# Designing a minibinder against a Burkholderiales solute-binding protein

The target is a solute-binding protein family 3/N-terminal domain-containing protein from Burkholderiales.

Target sequence: MLSPLSLLRLSLTCLALAFLPASACELRVRWNPDPPYSMRDGQGHLIGMQTELVERTLERMQCRAVWVELPWARALVELQAGRLDLLPGALRRPEREAYAHWVEQHIAVANRLFVRAGREADFASATRLKEAWRQGLKLGVQIGVVYGPDYAELLADPAFRATLTQASARRSLWQMLEIGRVDGVLASEATARWELGELGLAGRIVPTSVVVPHEPAQLMFSRRSVDAALVQRYREASEALERDGTQASIVRRYLGD

Starting binder sequence: MNEDELKIYQKLKSAYENGEGDKEEIKKLIEKLKESDDEEMEDLKEYKSVEEIFIYLKGKFER

The predicted pose of the binder on its target:
């Protein structure tokens, strides 16, 4: 028969287990300054379209984000090592399969050619970058940016490369476009809407019919620190936000549709 | 932008993706270059494994 003291010890052990903090589901998530996708507001709070989508998805599965600001190349190493759990905005690559799980994010955000207002008709018959170039487009590009397969294909042609004007910052390209130094700039519609608004150039620089297709970015999870079951929970939560209109509401708030 | 980093990346890419070259020889080259006071090599000094260096450089040059 158990002694009264043995029963007390069993009760205290069960009570101690009841008072242990539940294993909180926390994911270390990379961000960088990239308005309107991820950014700090005037009070230093982390906001943005991608930030909210991740936070709402994690909340639905009773998890939370611990945000880590990292340069892209460093974030890839930290993810492979299991020191980072989630890397949004990644392209799925064969070499990354060894260290990542993937969740698709069904958000239609494409790169588009932007021109000075009144010039969009010059490219009205073009839907792809090669067509616009053949119509005499002088393109401004940001150094080190890969805009998509259409752009990458054209870069193999020395005649195309000779027509490019390069800048280190996209904001400089908007200014060059305004003064007529270039004919067009490529950006996502979300990024362009945000940056042109901040520069007071909304309505003066406008999108064209020219789209640069890009492989959709995905959510990249560390195989070392995140198991497949948690990735599946994220996928299900993300799909639920898509079905219930939460995703569309967040996207609309940042794009202003 | 860093020509030494690009050359290291291209050698590592050939080794990892094509089976061409010797990863240990590339590692020795990297360690020799890390002895430089070149500010452009600062990021590589944070990584010890050839695999981490390859992932880093691939992310830098190809995302």

All structures and binding changes described here are computational predictions, not experimental observations.

## Helix 4 and the loop before it

The first variant carries Ile55→Leu in helix 4 of the binder, where isoleucine rests against the target's Leu76, Val77, Gln80 and Tyr99. The edit is predicted to impair binding, so the starting design remains the incumbent, the best design so far. No reliable bound arrangement emerges. Since leucine matches isoleucine in size and is similarly nonpolar, this patch probably cares about where the side chain branches.

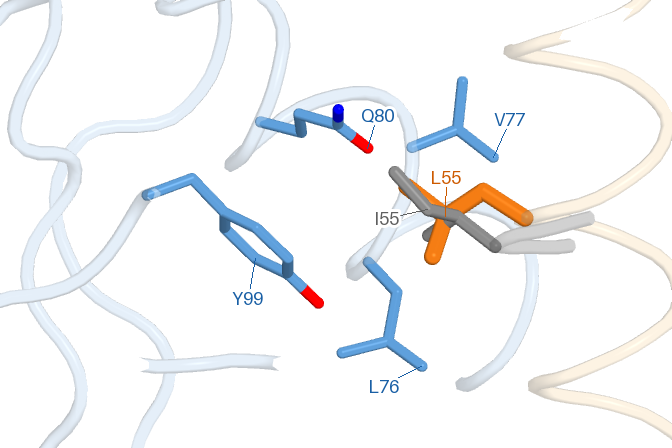
Ile55→Leu beside target Leu76, Val77, Gln80 and Tyr99, with the old side chain gray, the new one orange and target residues blue. Dashes in these pictures mark polar contacts in a single prediction; a bond that most other predictions lack is treated as absent in the text.

One turn along the helix, Lys58→Tyr replaces a lysine that lies against the target's Glu95 and forms a salt bridge with it. Predicted affinity increases, and this variant becomes the incumbent. Tyrosine keeps the contact with Glu95 without the charge pair. Elsewhere, binder Asp43 gains packing and a salt bridge with target Arg74, and binder Lys60 meets target Ala73. The benefit may owe more to these wider adjustments than to the ring itself.

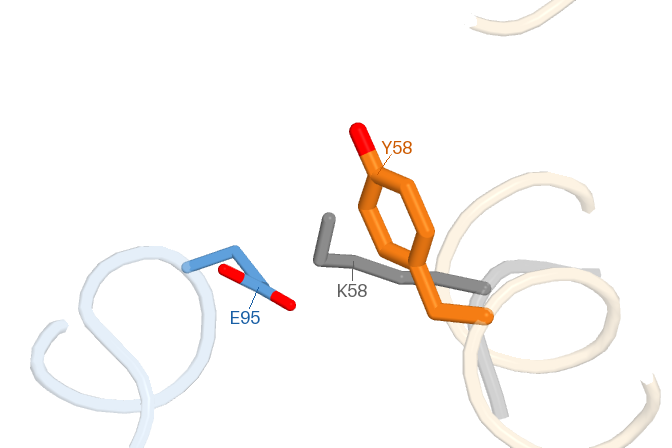
Lys58→Tyr next to the target's Glu95.

Tyr47→Trp/Glu62→Ser alters a loop tyrosine that leans on target Val77 and a helix 4 glutamate with no lasting target contact. Predicted affinity decreases sharply, and both edits are dropped. The binder cannot be placed with confidence. Tryptophan may be too bulky for the space by Val77, though its effect cannot be separated from that of serine, which is less suited to helices than glutamate.

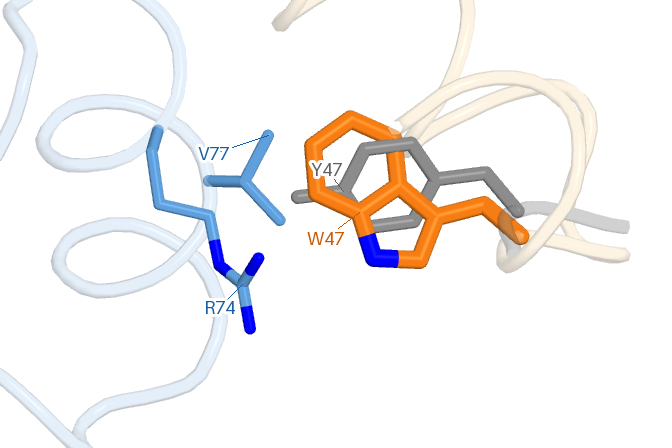
Tyr47→Trp with target Arg74 and Val77.

Both edits in Tyr56→Phe/Gly59→Glu fall in helix 4. In the incumbent, Tyr56 lies across the target's Ala73, Arg74 and Val77, while Gly59 grazes its Trp72, Ala73 and Leu76. The pair is predicted to impair binding severely and is set aside, with no dependable model of the complex. Glutamate plausibly forces a charge into a tight, nonpolar space, but losing the tyrosine hydroxyl could also matter.

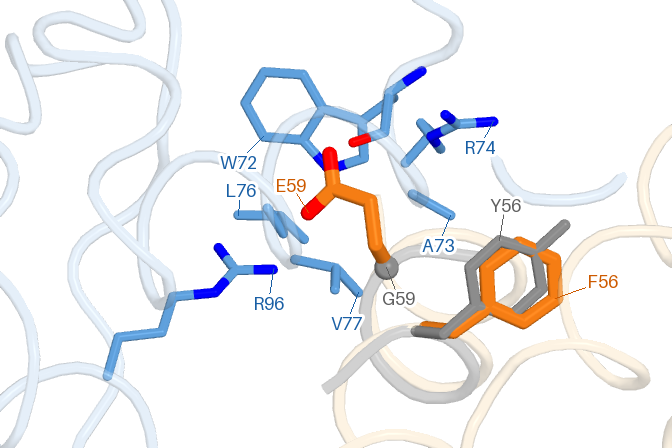
Tyr56→Phe/Gly59→Glu overlaid on the earlier design's pose, near target Trp72, Ala73, Arg74, Leu76 and Val77.

## Around the target's Val77

Tyr47→Phe/Ile55→Asn changes two binder residues that share target Val77, with Ile55 also reaching Leu76, Gln80 and Tyr99. A large decrease in predicted affinity follows, and the incumbent stands. The new contacts are too uncertain to read. Asparagine is a reasonable suspect, because burying a polar amide against mostly nonpolar groups is costly, but this variant does not isolate it.

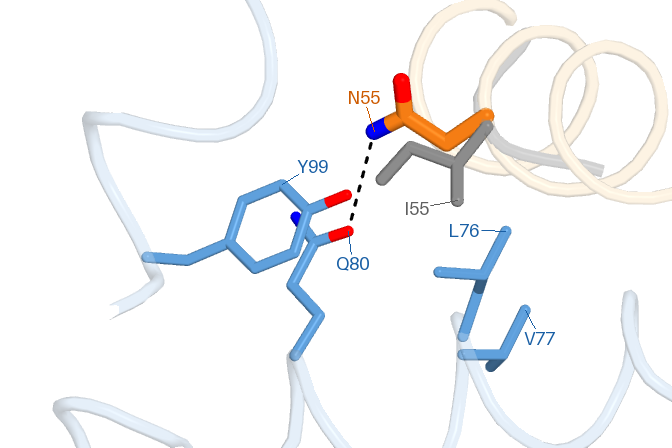
Ile55→Asn among target Leu76, Val77, Gln80 and Tyr99.

Asp4→Asn/Tyr47→Phe pairs the same loop edit, at the tyrosine touching target Val77, with a change in helix 1, where Asp4 has no stable target partner. This combination is predicted to improve binding, and both edits join Tyr58 in the incumbent. Asn4 still makes no steady contact, whereas Phe47 lies against target Arg74 as well as Val77. A ring without its hydroxyl may settle better on the nonpolar parts of these residues, although Asn4 could contribute indirectly. The result also points toward Asn55 as the trouble in the previous variant.

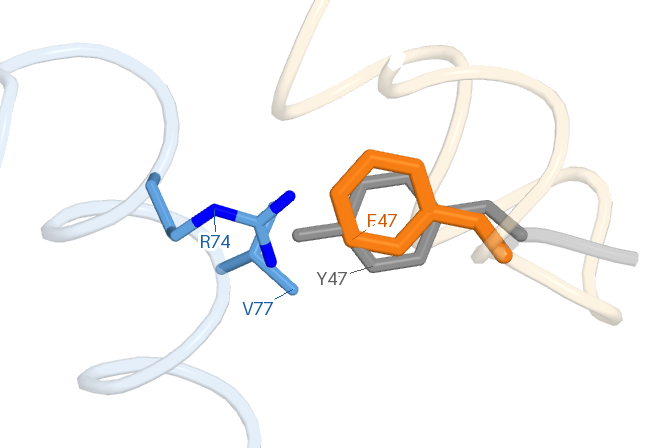
Tyr47→Phe beside the target's Arg74 and Val77.

## The side facing the target's Glu95

Phe54→Tyr adds a hydroxyl to a helix 4 ring that has no consistent contact with the target. Predicted affinity is essentially unchanged, so Phe54 stays. The tyrosine brushes target Glu95, while binder Asp43 loses its salt bridge to target Arg74 and binder Lys60 loses its packing against target Ala73. A marginal gain and small losses may cancel.

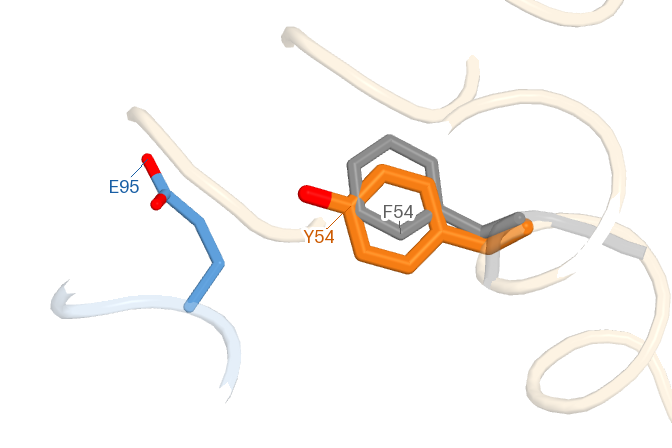
Phe54→Tyr near target Glu95.

Glu17→Val/Gly59→Phe replaces a helix 1 glutamate close to the like-charged target Glu95, and the glycine that skims target Trp72, Ala73, Leu76 and Arg96. The variant is predicted to impair binding greatly and is discarded. It yields no trustworthy bound structure. Removing a repulsion should in principle help, so crowding by the phenyl ring is the likelier cause. That would fit the earlier Glu59 variant, though neither tests position 59 alone.

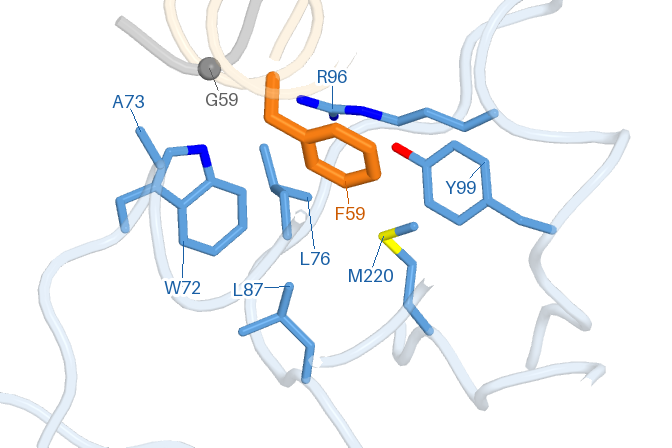
Gly59→Phe superimposed on the earlier design's pose, with target residues including Trp72, Ala73, Leu76 and Arg96.

Tyr58→Lys restores the starting residue where the incumbent's tyrosine now hydrogen-bonds to target Glu95 and rests against both Glu95 and Arg96. Predicted affinity holds about level, and Tyr58 is retained. Lysine again contacts Glu95 and forms its salt bridge. The two side chains seem to be comparable ways of engaging this glutamate, so tyrosine's earlier advantage apparently depends on the rest of the binder.

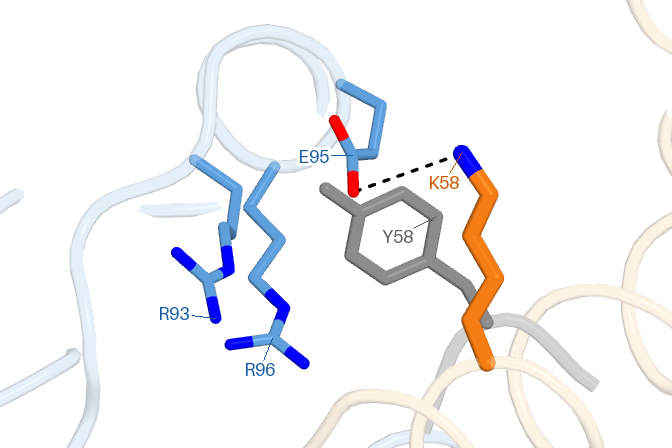
Tyr58→Lys with the target's Arg93, Glu95 and Arg96.

Lys13→Glu/Glu46→Arg reverses two binder charges. Lys13 in helix 1 has no persistent target contact, while Glu46 in helix 3 forms a salt bridge with target Arg74. Predicted affinity decreases steeply, and neither edit is kept. With no convincing complex to inspect, the explanation rests on charge: Arg46 would face another arginine, turning attraction into repulsion, and Glu13 may add negative charge on the side toward target Glu95.

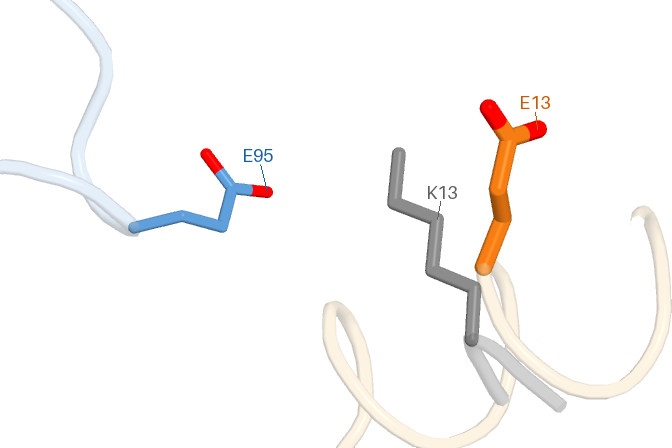
Lys13→Glu laid over the earlier design's pose, with target Glu95.

## The patch by the target's Leu76, Gln80 and Tyr99

Glu17→Gln/Ile55→Lys neutralizes the binder glutamate near target Glu95 and replaces the isoleucine seated on target Leu76, Val77, Gln80 and Tyr99. Together the edits are predicted to impair binding strongly, leaving the incumbent in place. How this variant would dock is unresolved. Lysine probably pays heavily for moving its charge out of water onto the patch, outweighing any relief at position 17.

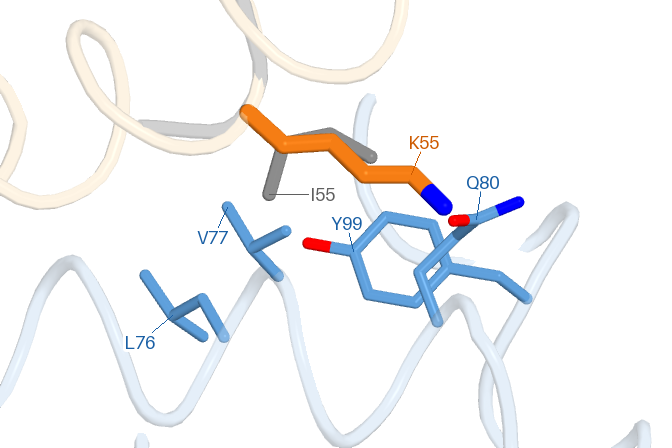
Ile55→Lys overlaid on the earlier design's pose, facing target Leu76, Val77, Gln80 and Tyr99.

Glu51→Asp/Ile55→Leu shortens a helix 4 glutamate that only just reaches target Gln80, and again changes the branching of the side chain on the Leu76 patch. There is a large decrease in predicted affinity, and the variant is rejected. No binding mode can be assigned reliably. Leucine was already unfavorable alone in the starting design, so it likely explains at least part of the loss.

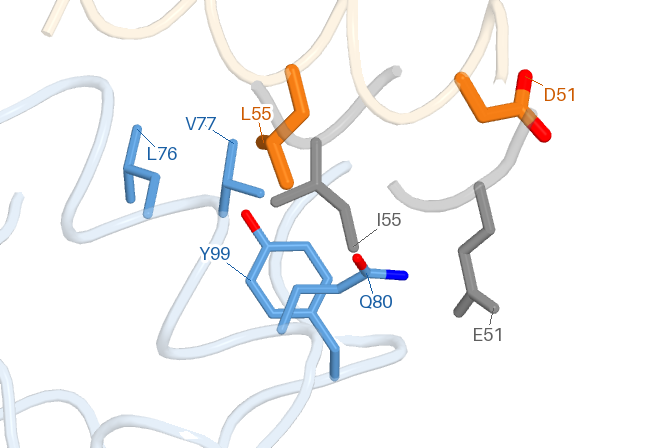
Glu51→Asp/Ile55→Leu with target Leu76, Val77, Gln80 and Tyr99.

Phe47→Tyr/Ile55→Phe returns the hydroxyl to the ring lying on target Arg74 and Val77, and puts an aromatic group where isoleucine meets target Leu76, Val77, Gln80 and Tyr99. This is predicted to impair binding by a wide margin, and the incumbent is unchanged. The binder's placement becomes uncertain. Phenylalanine may be too large at position 55, but the hydroxyl at 47 could equally be responsible.

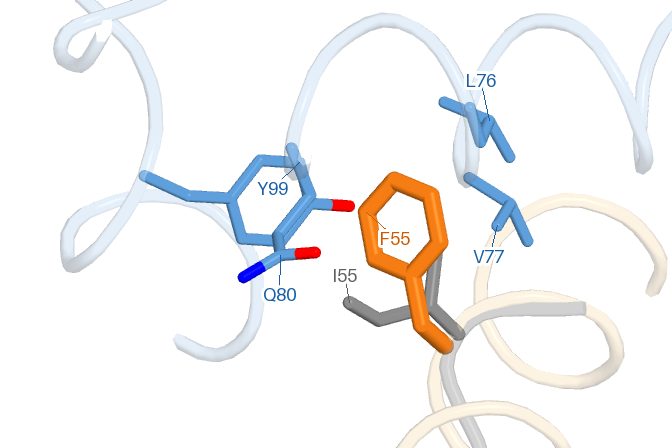
Ile55→Phe superimposed on the earlier design's pose, beside target Leu76, Val77, Gln80 and Tyr99.

## The binder's C-terminus

Arg63→Trp changes the binder's terminal residue. The arginine rests on target Trp72, makes backbone hydrogen bonds to target Trp72 and Arg96, and hydrogen-bonds to the backbone of target Gly89, although it also sits near the positive charge of target Arg30. Predicted affinity decreases greatly, so Arg63 stays. Tryptophan contacts Trp72 and Leu91 of the target and keeps the backbone bond to Arg96, but the bonds to Trp72 and Gly89 disappear. These polar links appear to be worth more than added nonpolar contact and relief from charge repulsion.

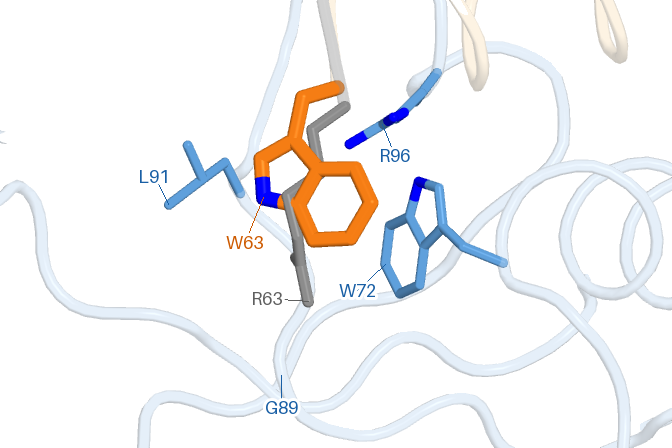
Arg63→Trp among the target's Trp72, Gly89, Leu91 and Arg96.

## Along the target helix from Ala73 to Gln80

Phe47→Tyr, now on its own, adds a hydroxyl to the loop ring that covers target Arg74 and Val77. The edit is predicted to impair binding severely and is not adopted. No well-defined complex results, perhaps because the hydroxyl would be partly buried without a partner. This supports Phe47 as the useful half of Asp4→Asn/Tyr47→Phe. It also means that the loss with Phe47→Tyr/Ile55→Phe says little about phenylalanine at position 55.

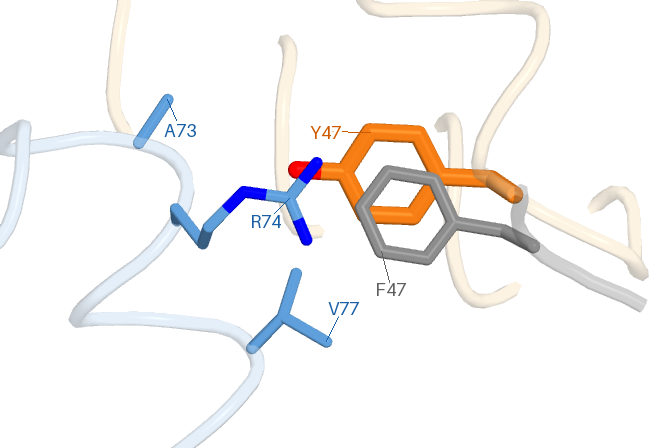
Phe47→Tyr laid over the earlier design's pose, with target Ala73, Arg74 and Val77.

Ile55→Leu is made alone in the current incumbent, whose isoleucine still touches target Leu76, Val77, Gln80 and Tyr99. Predicted affinity decreases sharply, and isoleucine is kept. Once more the binder finds no secure position. The loss needs no help from Asp51, and its recurrence in different backgrounds suggests that the patch suits isoleucine's branch close to the backbone.

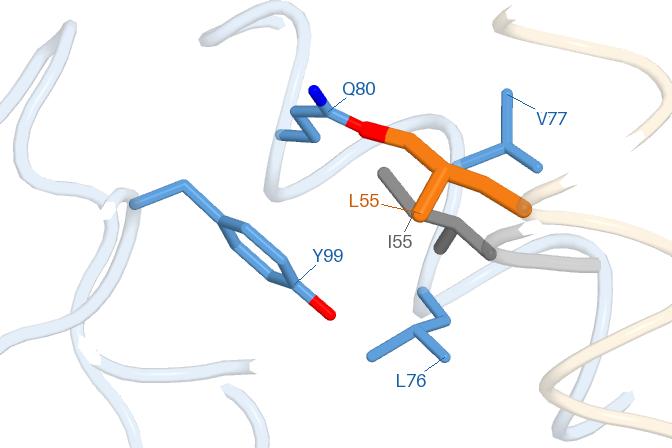
Ile55→Leu against the target's Leu76, Val77, Gln80 and Tyr99.

Phe47→Ile exchanges the ring on target Arg74 and Val77 for a smaller, branched hydrocarbon. The change is predicted to impair binding heavily, so Phe47 remains. The new contacts cannot be established, but nonpolar character alone seems insufficient. A flat ring probably spans the two target residues in a way that isoleucine cannot.

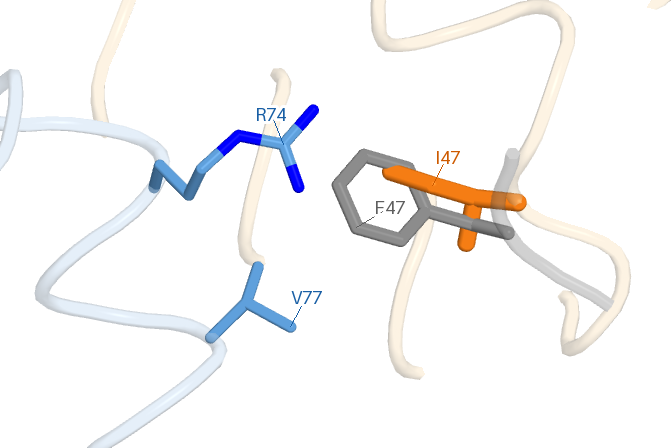
Phe47→Ile overlaid on the earlier design's pose, next to target Arg74 and Val77.

Lys60→Tyr replaces a helix 4 lysine that sits against target Ala73. Predicted affinity increases, and the variant becomes the incumbent. Tyrosine makes only glancing contact with Ala73. Meanwhile, binder Glu17 is no longer close to target Glu95, and binder Tyr58 loses its hydrogen bond to that residue. Reduced repulsion may help, but the contacts do not clearly explain the gain.

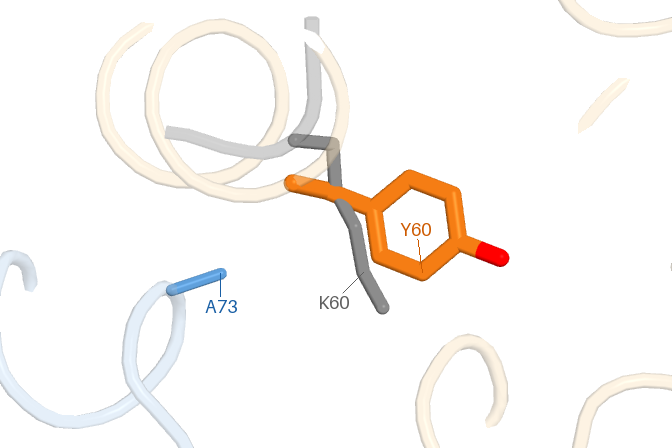
Lys60→Tyr beside target Ala73.

## The interface as a whole

The best design overall carries Asp4→Asn/Tyr47→Phe/Lys58→Tyr/Lys60→Tyr. Its predicted affinity is far higher than that of the starting design, and its interface is modelled with confidence.

Final binder sequence: MNENELKIYQKLKSAYENGEGDKEEIKKLIEKLKESDDEEMEDLKEFKSVEEIFIYLYGYFER

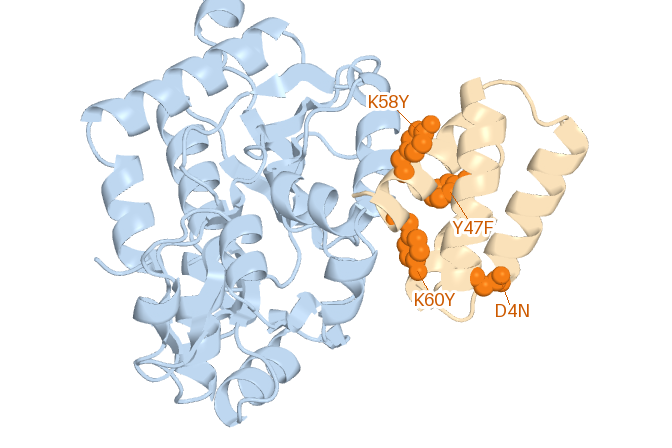
The whole final complex, with the target pale blue, the binder pale orange and side chains that differ from the start as orange spheres.

The predictions favor a binder that fits closely along the target helix bearing Ala73, Arg74, Leu76, Val77 and Gln80. Binder position 55 is best served by isoleucine, which also reaches target Tyr99, and position 47 by a plain phenyl ring over Arg74 and Val77. Binder Tyr56 and Glu52 extend this surface, and Glu40 meets target Pro71, though their separate contributions are untested.

Polar contacts surround this core. The binder's acidic Asp43 and Glu46 pair with target Arg74, and its terminal Arg63 makes backbone hydrogen bonds to target Trp72 and Arg96. Binder position 58 can engage target Glu95 with either tyrosine or lysine, while position 60 favors tyrosine over lysine for unclear reasons.

The predictions argue most directly against leucine at binder position 55, tyrosine or isoleucine at 47, and tryptophan at 63. With less certainty, because the edits came in pairs, they also disfavor polar or charged residues at 55, tryptophan at 47, a positive charge at 46, and bulky or charged replacements for Gly59.